The target, an Immunity 26/phosphotriesterase HocA family protein from Oscillospiraceae (possibly one domain of it), had the sequence: MENFTELISMNQSRKYPKEGDIFLVQPLPNVYYYGKVIQTQIKSRDSLVNGMNFIFVYDKSTDNKNIPDNLSDCDFLISPVIINKLPWSRGYFETIGNLCVTERERKMPFGFWNTLRKTFVNAEGITLTFKPQYWSDYGLASYAVVGEKIQAALNKK

The starting design, a 90-residue minibinder, had the sequence: GKREEFIEAIDFIKRKNKYISQVSSSEDEEEGKLFVIFFDKKKKEIITAYLYAYEDGTFELLIVKVTDEDTGEEKEVSISIKFKKEDLDQ

Folding the sequences together gives this model.
């Protein structure tokens, strides 16, 4: 697998992401993966997480920028993350449409590992009563971290 | 605003230091600084720092305490790391 150090930049936008937004990431030339904004404006005591966005990146690729019919049966390419709007403003995520967030997506058993408290929490930093099936470290990710997670996922195929 | 600058600076720090995770933060609007706790996964250290964004486009990360995660031993330090807004494009 060809390594990359950074996702390929596409069209930039200053618009804030909205719940249900479908976006593309481009790890390799003309290879796109679908992402979806699940929650915006997260409320958290962590000032870097507060106001940020919770996203999924699906294990569904495309060679064009057409919106998919649905993503509900797709596996995740990477664990869900909390991220700022910089990937949109710098073109690393390019919004192509919007599909309403489904109740199934809202109920997905995801969470985050709080490294300091050594417990699993939801996006708001509240301790979960279960071990999530899908998890990553709690905190604000960068688009470079997303790129590294995608590279690692693609290398395992 | 300063919040946007802090977010961009933290994003940069994490892009350049991939063993570092941010585990807690709190903004002090009155003093224009961000209190940040990082965890260094490689050294197993808790790093307590302040991040400043200055009017001339300079950022300063002032590390004030390092705690060994295994022993809990704290070492007070004063390590200043400066970078500029232009550096954030890297």
């Amino acid at each position: 697998m060809e390594n990359f150090t950074e996702l390929i930049s596409m069209n930039q936008s200053r618009k804030y992401p909205k719940e249900g937004d479908i976006f593309l990431v481009q790890p390799l030339p003309n290879v796109y993966y679908y992402g979806k904004v699940i929650q915006t404006q997260i409320k958290s005591r962590d000032s870097l997480v507060n106001g940020m966005n919770f996203i999924f990146v699906y294990d569904k690729s495309t060679d064009n920028k057409n919106i998919p019919d649905n993503l509900s049966d797709c596996d995740f390419l990477i664990s869900p993350v909390i991220i700022n709007k910089l990937p949109w403003s710098r073109g690393y995520f390019e919004t192509i449409g919007n599909l309403c967030v489904t109740e199934r997506e809202r109920k997905m058993p995801f969470g985050f590992w709080n490294t300091l408290r050594k417990t699993f929490v939801n996006a708001e930093g509240i301790t979960l009563t279960f071990k999530p099936q899908y998890w990553s470290d709690y905190g604000l990710a960068s688009y470079a971290v997303v790129g590294e997670k995608i590279q690692a996922a693609l290398n395992k195929k | 605003g300063k919040r946007e600058e802090f977010i961009e600076a933290i994003d940069f720090i994490k892009r350049k230091n991939k063993y570092i995770s941010q585990v807690s933060s709190s903004e002090d609007e009155e003093e224009g600084k961000l209190f940040v706790i990082f965890f260094d996964k490689k050294k197993k250290e808790i790093i307590t720092a302040y991040l400043y964004a200055y009017e001339d486009g300079t950022f300063e990360l002032l590390i004030v305490k390092v705690t060994d995660e295994d022993t809990g031993e704290e070492k007070e330090v004063s390590i200043s790391i400066k970078f500029k807004k232009e550096d954030l494009d890297q």

The site spanned the target's loop from Asp46 to Asn50, its Asn84 to Arg90 region, the surface around Thr115 and the stretch from Asp137 to Glu148. The binder faced it mainly with its first helix and the following loop. All structures and effects described here were predicted by computation, and none was tested experimentally.

## Mutant 1: Ser25Thr + Ser26Glu

Introduced into the starting design, Ser25Thr + Ser26Glu produced a large predicted loss in binding. In the binder's loop, Ser25 had hydrogen-bonded to target Asp46, Ser47 and the Leu48 backbone, while Ser26 only grazed target Ser47. The mutant could not be placed reliably. Threonine's branch may have crowded the loop, or glutamate may have been repelled by target Asp46.

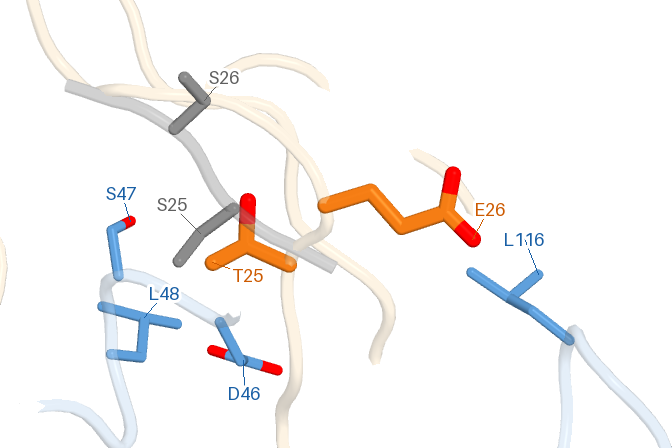
Ser25Thr + Ser26Glu near target Asp46, Ser47 and Leu48, with old side chains gray, new ones orange and target residues blue. Here and below, any dashes link polar atoms that lie close in one sampled model; a bond that most other predictions lack is treated as absent in the text.

## Mutant 2: Ile7Val + Lys18Pro

The binder with Ile7Val + Lys18Pro roughly matched the starting design in predicted binding and was not kept. In the first helix, Ile7 had rested against target Met52 and Asn84; the smaller valine met Met52 and Leu48, preserving a hydrophobic contact. Proline, like the loop lysine it replaced, lay against target Glu148. Binder Ser25 lost a hydrogen bond to target Ser47, while the backbone of binder Glu27 gained one.

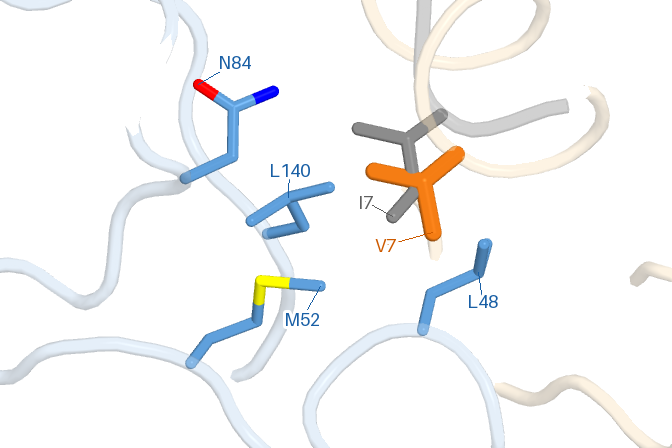
Ile7Val beside target Leu48, Met52 and Asn84.

## Mutant 3: Gln22Glu

For the Gln22Glu variant, predicted binding strength shrank sharply. The loop glutamine had lain against target Leu48 and hydrogen-bonded to target Asp46 and the Leu140 backbone. Glutamate lacks the amide's hydrogen-bond donor and would bring negative charge toward Asp46. That probably disfavored this arrangement, and no dependable alternative emerged.

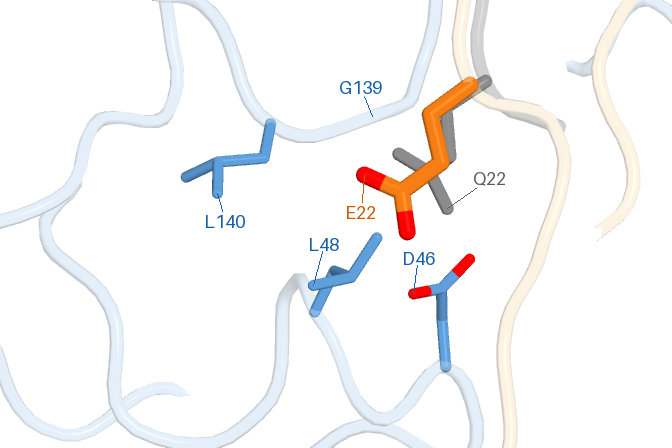
Gln22Glu laid onto the earlier pose, near target Asp46, Leu48 and Leu140.

## Mutant 4: Lys18Pro

According to the prediction, the Lys18Pro variant bound about as well as the starting design, which remained the reference. Proline only brushed target Glu148, and binder Ser21 gained contact with target Asp137. The lysine's positive charge thus seemed dispensable, despite its acidic neighbor.

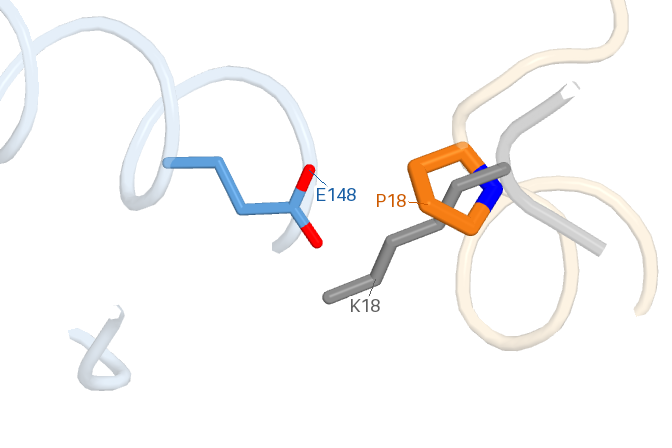
Lys18Pro beside target Glu148.

## Mutant 5: Asp11Asn

Asp11Asn was classified by the prediction as strongly affinity-reducing. From the first helix, Asp11 had hydrogen-bonded to target Asn84 and nestled against target Leu86 and Ser142. Asparagine is almost the same size, yet the mutant's position on the target became uncertain. This suggested that the carboxylate's charge or its ability to accept hydrogen bonds mattered.

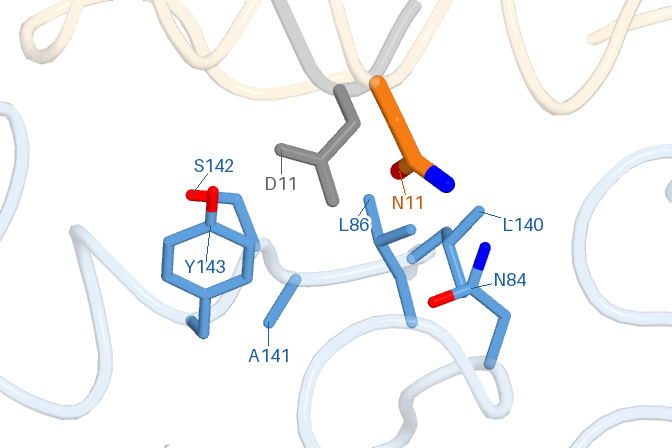
Asp11Asn among target Asn84, Leu86 and Ser142.

## Mutant 6: Lys18Met

Lys18Met was expected to render the binder less potent than the starting design, and it gave no trustworthy complex. Methionine removed the charge beside target Glu148, but proline had done so without penalty. The contacts did not explain the difference.

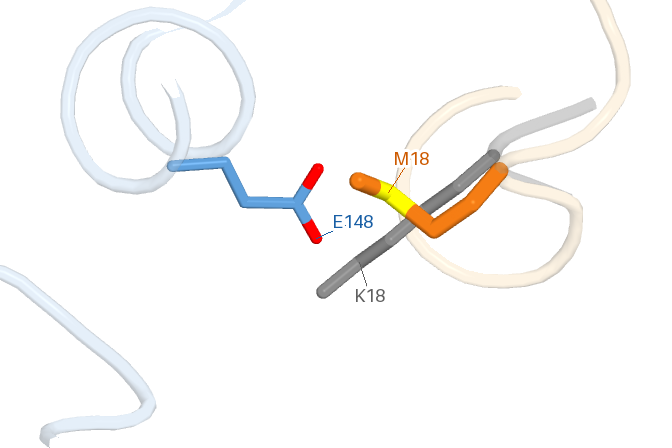
Lys18Met laid onto the earlier pose, beside target Glu148.

## Mutant 7: Arg15Leu + Ser25Lys

Introduced into the starting design, Arg15Leu + Ser25Lys produced a predicted loss in binding. Arg15, in the first helix, had leaned on target Tyr143 and Ala144, close to the like charge of target Arg90. Leucine would relieve that repulsion but shorten the reach, while lysine would replace the small, hydrogen-bonding Ser25 with a long chain. With no reliable complex, neither could be singled out.

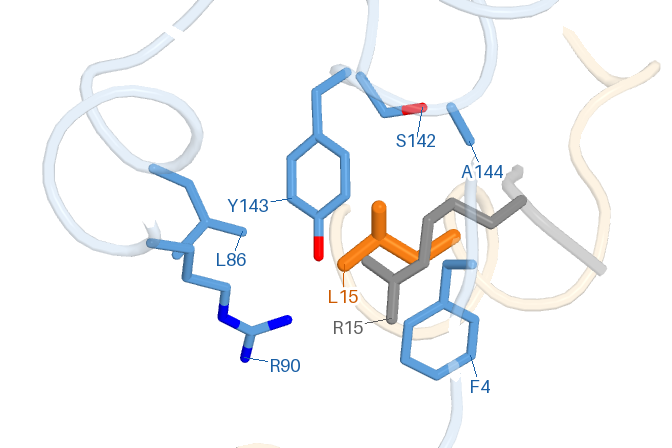
Arg15Leu near target Arg90, Tyr143 and Ala144.

## Mutant 8: Lys41Ala

The binder with Lys41Ala fell far short of the starting design in predicted binding. This loop lysine had formed a salt bridge with target Asp137, which alanine cannot make. The mutant found no well-defined placement, suggesting that the charge pair helped anchor the binder.

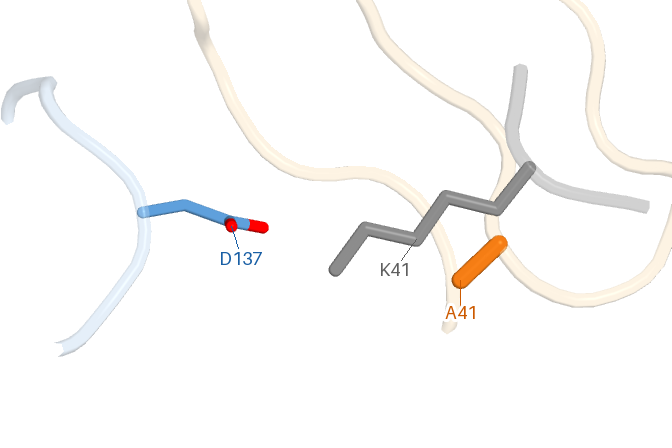
Lys41Ala opposite target Asp137.

## Mutant 9: Ile7Glu + Glu27Phe

For the Ile7Glu + Glu27Phe variant, predicted binding strength persisted at about the same level, and neither mutation was kept. Glu7 still touched target Met52, so a hydrophobic side chain seemed optional there. Loop residue 27, previously just skimming target Ser47, now hydrogen-bonded to it through the backbone, which requires no aromatic ring. Binder Ser25 lost a bond to Ser47, and binder Glu4 gained a salt bridge with target Lys85.

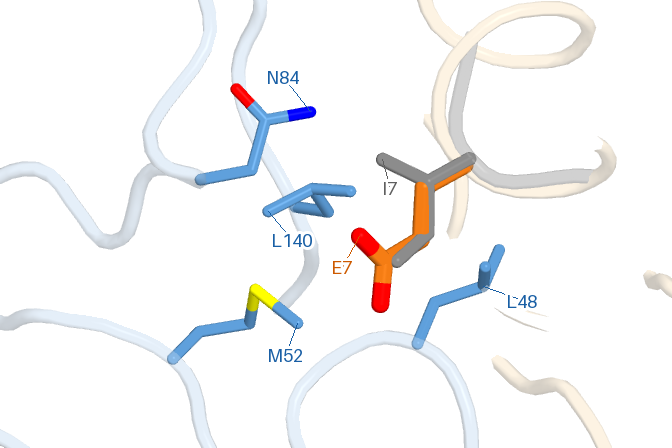
Ile7Glu near target Met52 and Asn84.

## Mutant 10: Glu4Tyr + Leu34Arg

According to the prediction, the Glu4Tyr + Leu34Arg variant bound worse than the starting design, with no clear placement. Glu4, in the first helix, had scarcely reached target Lys85, whereas Leu34, in the first strand, had covered target Leu48. Putting a charge against that hydrophobic residue was a plausible cause, although the tyrosine could have contributed.

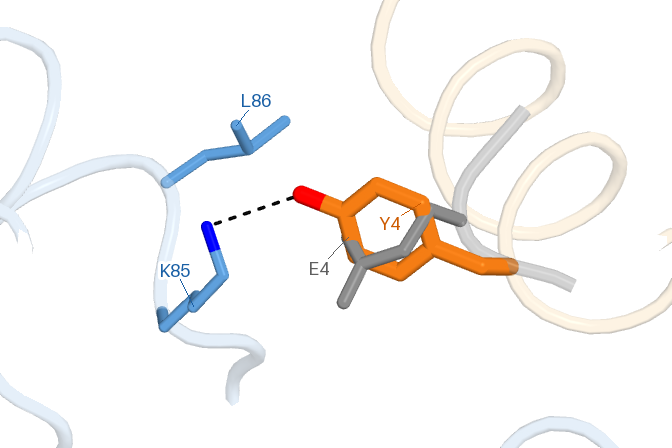
Glu4Tyr near target Lys85 and Leu86.

## Mutant 11: Asp11Pro + Leu34Lys

Asp11Pro + Leu34Lys was predicted to be strongly affinity-reducing, and its binding geometry was unresolved. Proline removed the carboxylate that had bonded to target Asn84 and could also distort the helix. Lysine again brought a charge toward target Leu48. Either change might have sufficed.

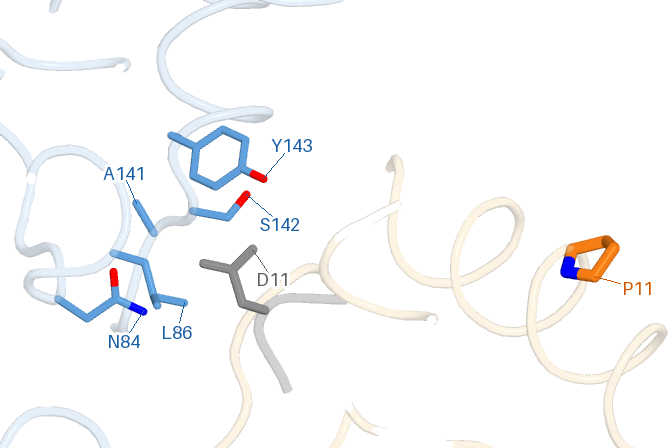
Asp11Pro laid onto the earlier pose, near target Asn84, Leu86 and Ser142.

## Mutant 12: Ser24Gln + Ser26Thr

Ser24Gln + Ser26Thr was expected to make the binder less potent than the starting design. The two loop serines had made only glancing contact with target Asp46 and Ser47, respectively, so lost contacts hardly explained the result. Larger side chains may have disturbed the loop around binder Ser25, but the complex was too uncertain to tell.

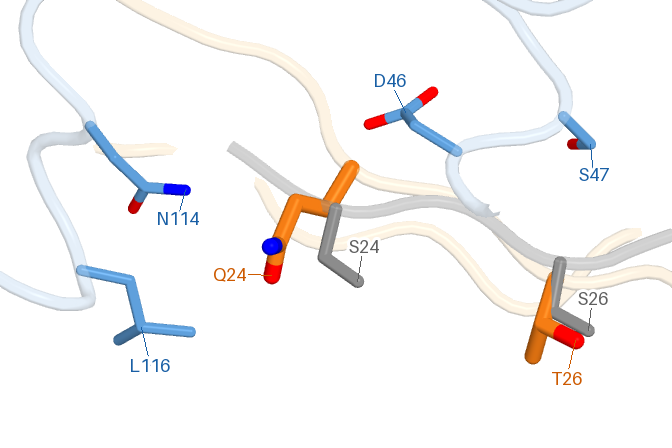
Ser24Gln + Ser26Thr laid onto the earlier pose, near target Asp46 and Ser47.

## Mutant 13: Glu27Gly + Phe39Val

Introduced into the starting design, Glu27Gly + Phe39Val produced essentially no net change in predicted binding and was set aside. Glycine gave up the loop glutamate's faint contact with target Ser47. In the first strand, valine met target Thr115 as phenylalanine had, suggesting that a smaller nonpolar group was enough.

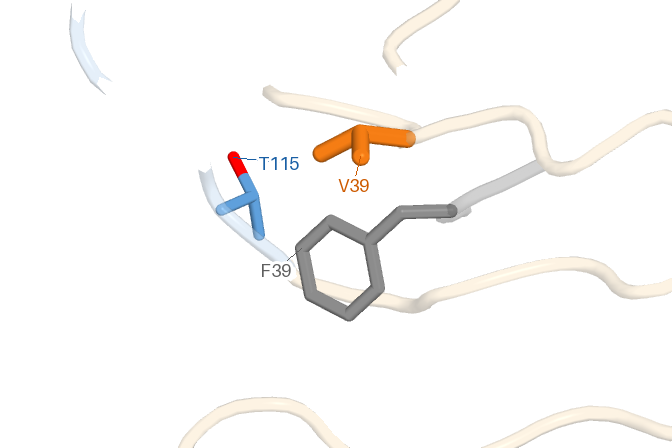
Phe39Val beside target Thr115.

## Mutant 14: Lys16Arg

The binder with Lys16Arg was predicted to outbind the starting design and became the best design so far. Lys16, in the first helix, had made no lasting contact with the target, whereas arginine reached target Phe4. Its flat guanidinium group suits an aromatic ring, and it probably added contact surface while preserving the charge.

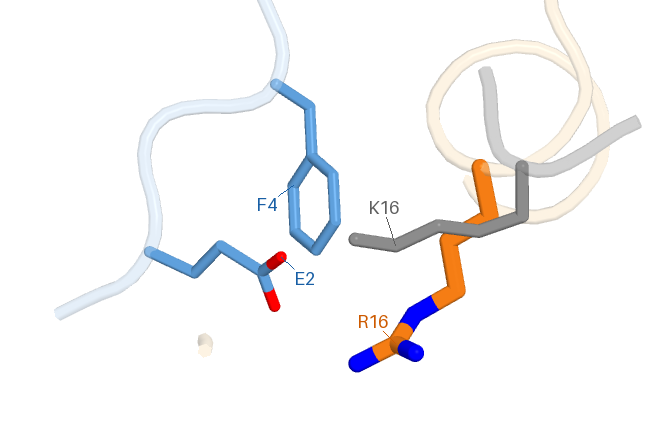
Lys16Arg near target Glu2 and Phe4.

## Mutant 15: Lys18Pro + Gln22Glu

For the Lys18Pro + Gln22Glu variant, built on Lys16Arg, predicted binding strength shrank greatly, and no convincing complex formed. Proline replaced the lysine beside target Glu148, and glutamate replaced the amide bonded to target Asp46 and the Leu140 backbone. The earlier single mutants pointed to Gln22Glu as the likelier cause. Only Lys16Arg was carried forward.

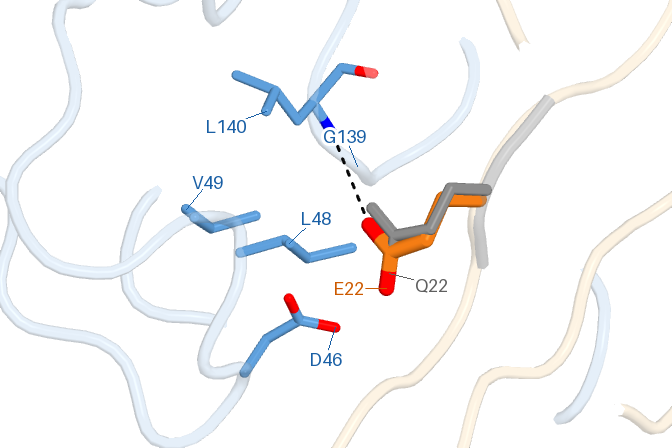
Gln22Glu laid onto the earlier pose's site, near target Asp46, Leu48 and Leu140.

## Mutant 16: Lys14Gln + Gln22Glu

According to the prediction, the Lys14Gln + Gln22Glu variant bound far better than the best design so far, and both mutations were kept. The binder shifted on the target. In the first helix, Lys14 had touched target Leu140 and hydrogen-bonded to its backbone. Glutamine retained that bond, added bonds to the backbone and side chain of target Ser142, and contacted target Val145.

Residue 22 left target Asp46, settled along target Gly139 to Ala141 and formed a salt bridge with target Lys149, despite lying near the like charge of target Asp137. Binder Asp11 gained a salt bridge with target Arg90, and binder Arg15 a hydrogen bond to target Asn3, while binder Ser25 lost several of its bonds.

Gln14 may have permitted a placement in which the previously unfavorable glutamate had a positive partner. Lys14Gln was never tried alone, however, so the gain could be assigned only to the pair.

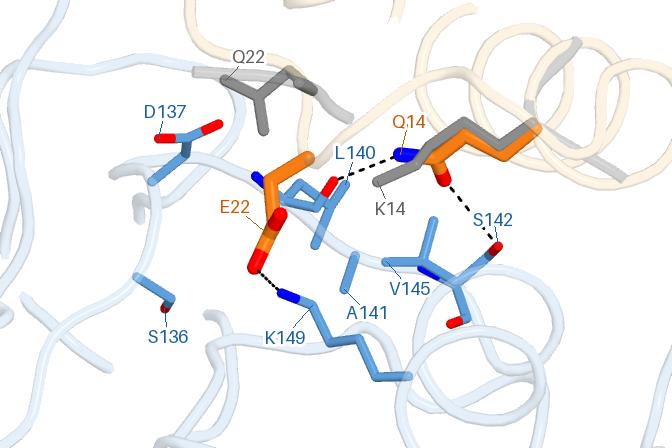
Lys14Gln + Gln22Glu, with the old binder laid onto the new pose, near target Leu140, Ser142, Val145 and Lys149.

## What the target wanted from a binder

The best design overall carried Lys14Gln + Lys16Arg + Gln22Glu, had a confidently modelled interface and was predicted to bind far better than the starting design. Its sequence was: GKREEFIEAIDFIQRRNKYISEVSSSEDEEEGKLFVIFFDKKKKEIITAYLYAYEDGTFELLIVKVTDEDTGEEKEVSISIKFKKEDLDQ

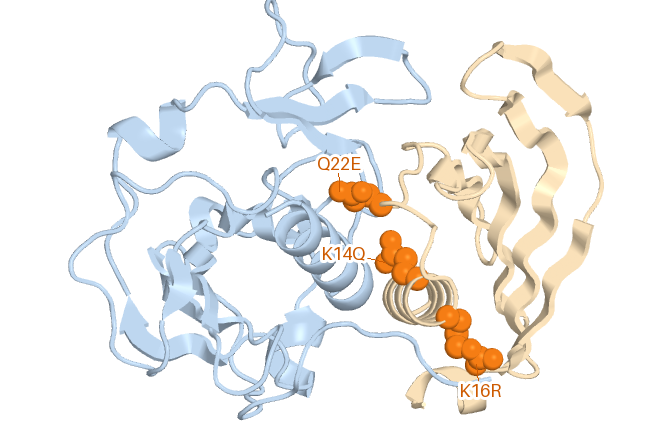
The final complex, with the target pale blue, the binder pale orange and side chains that differ from the start as orange spheres.

The predictions favored glutamine at binder position 14, bonding to target Leu140 and Ser142, together with glutamate at 22, facing target Lys149. They also favored aspartate at 11, finally paired with target Arg90, and lysine at 41, whose acidic partner changed from target Asp137 to Glu148. Arginine was preferred at 16, where it finally touched target Met1. Less directly, paired mutations supported small serines at 24 to 26 and a hydrophobic residue at 34 against target Leu48.

Binder positions 7, 27 and 39 tolerated the substitutions tried in the starting arrangement, and position 18 accepted proline but not methionine. The predictions argued against removing the charges at 11 or 41, enlarging the loop serines, placing a positive charge at 34, or introducing Glu22 without Gln14.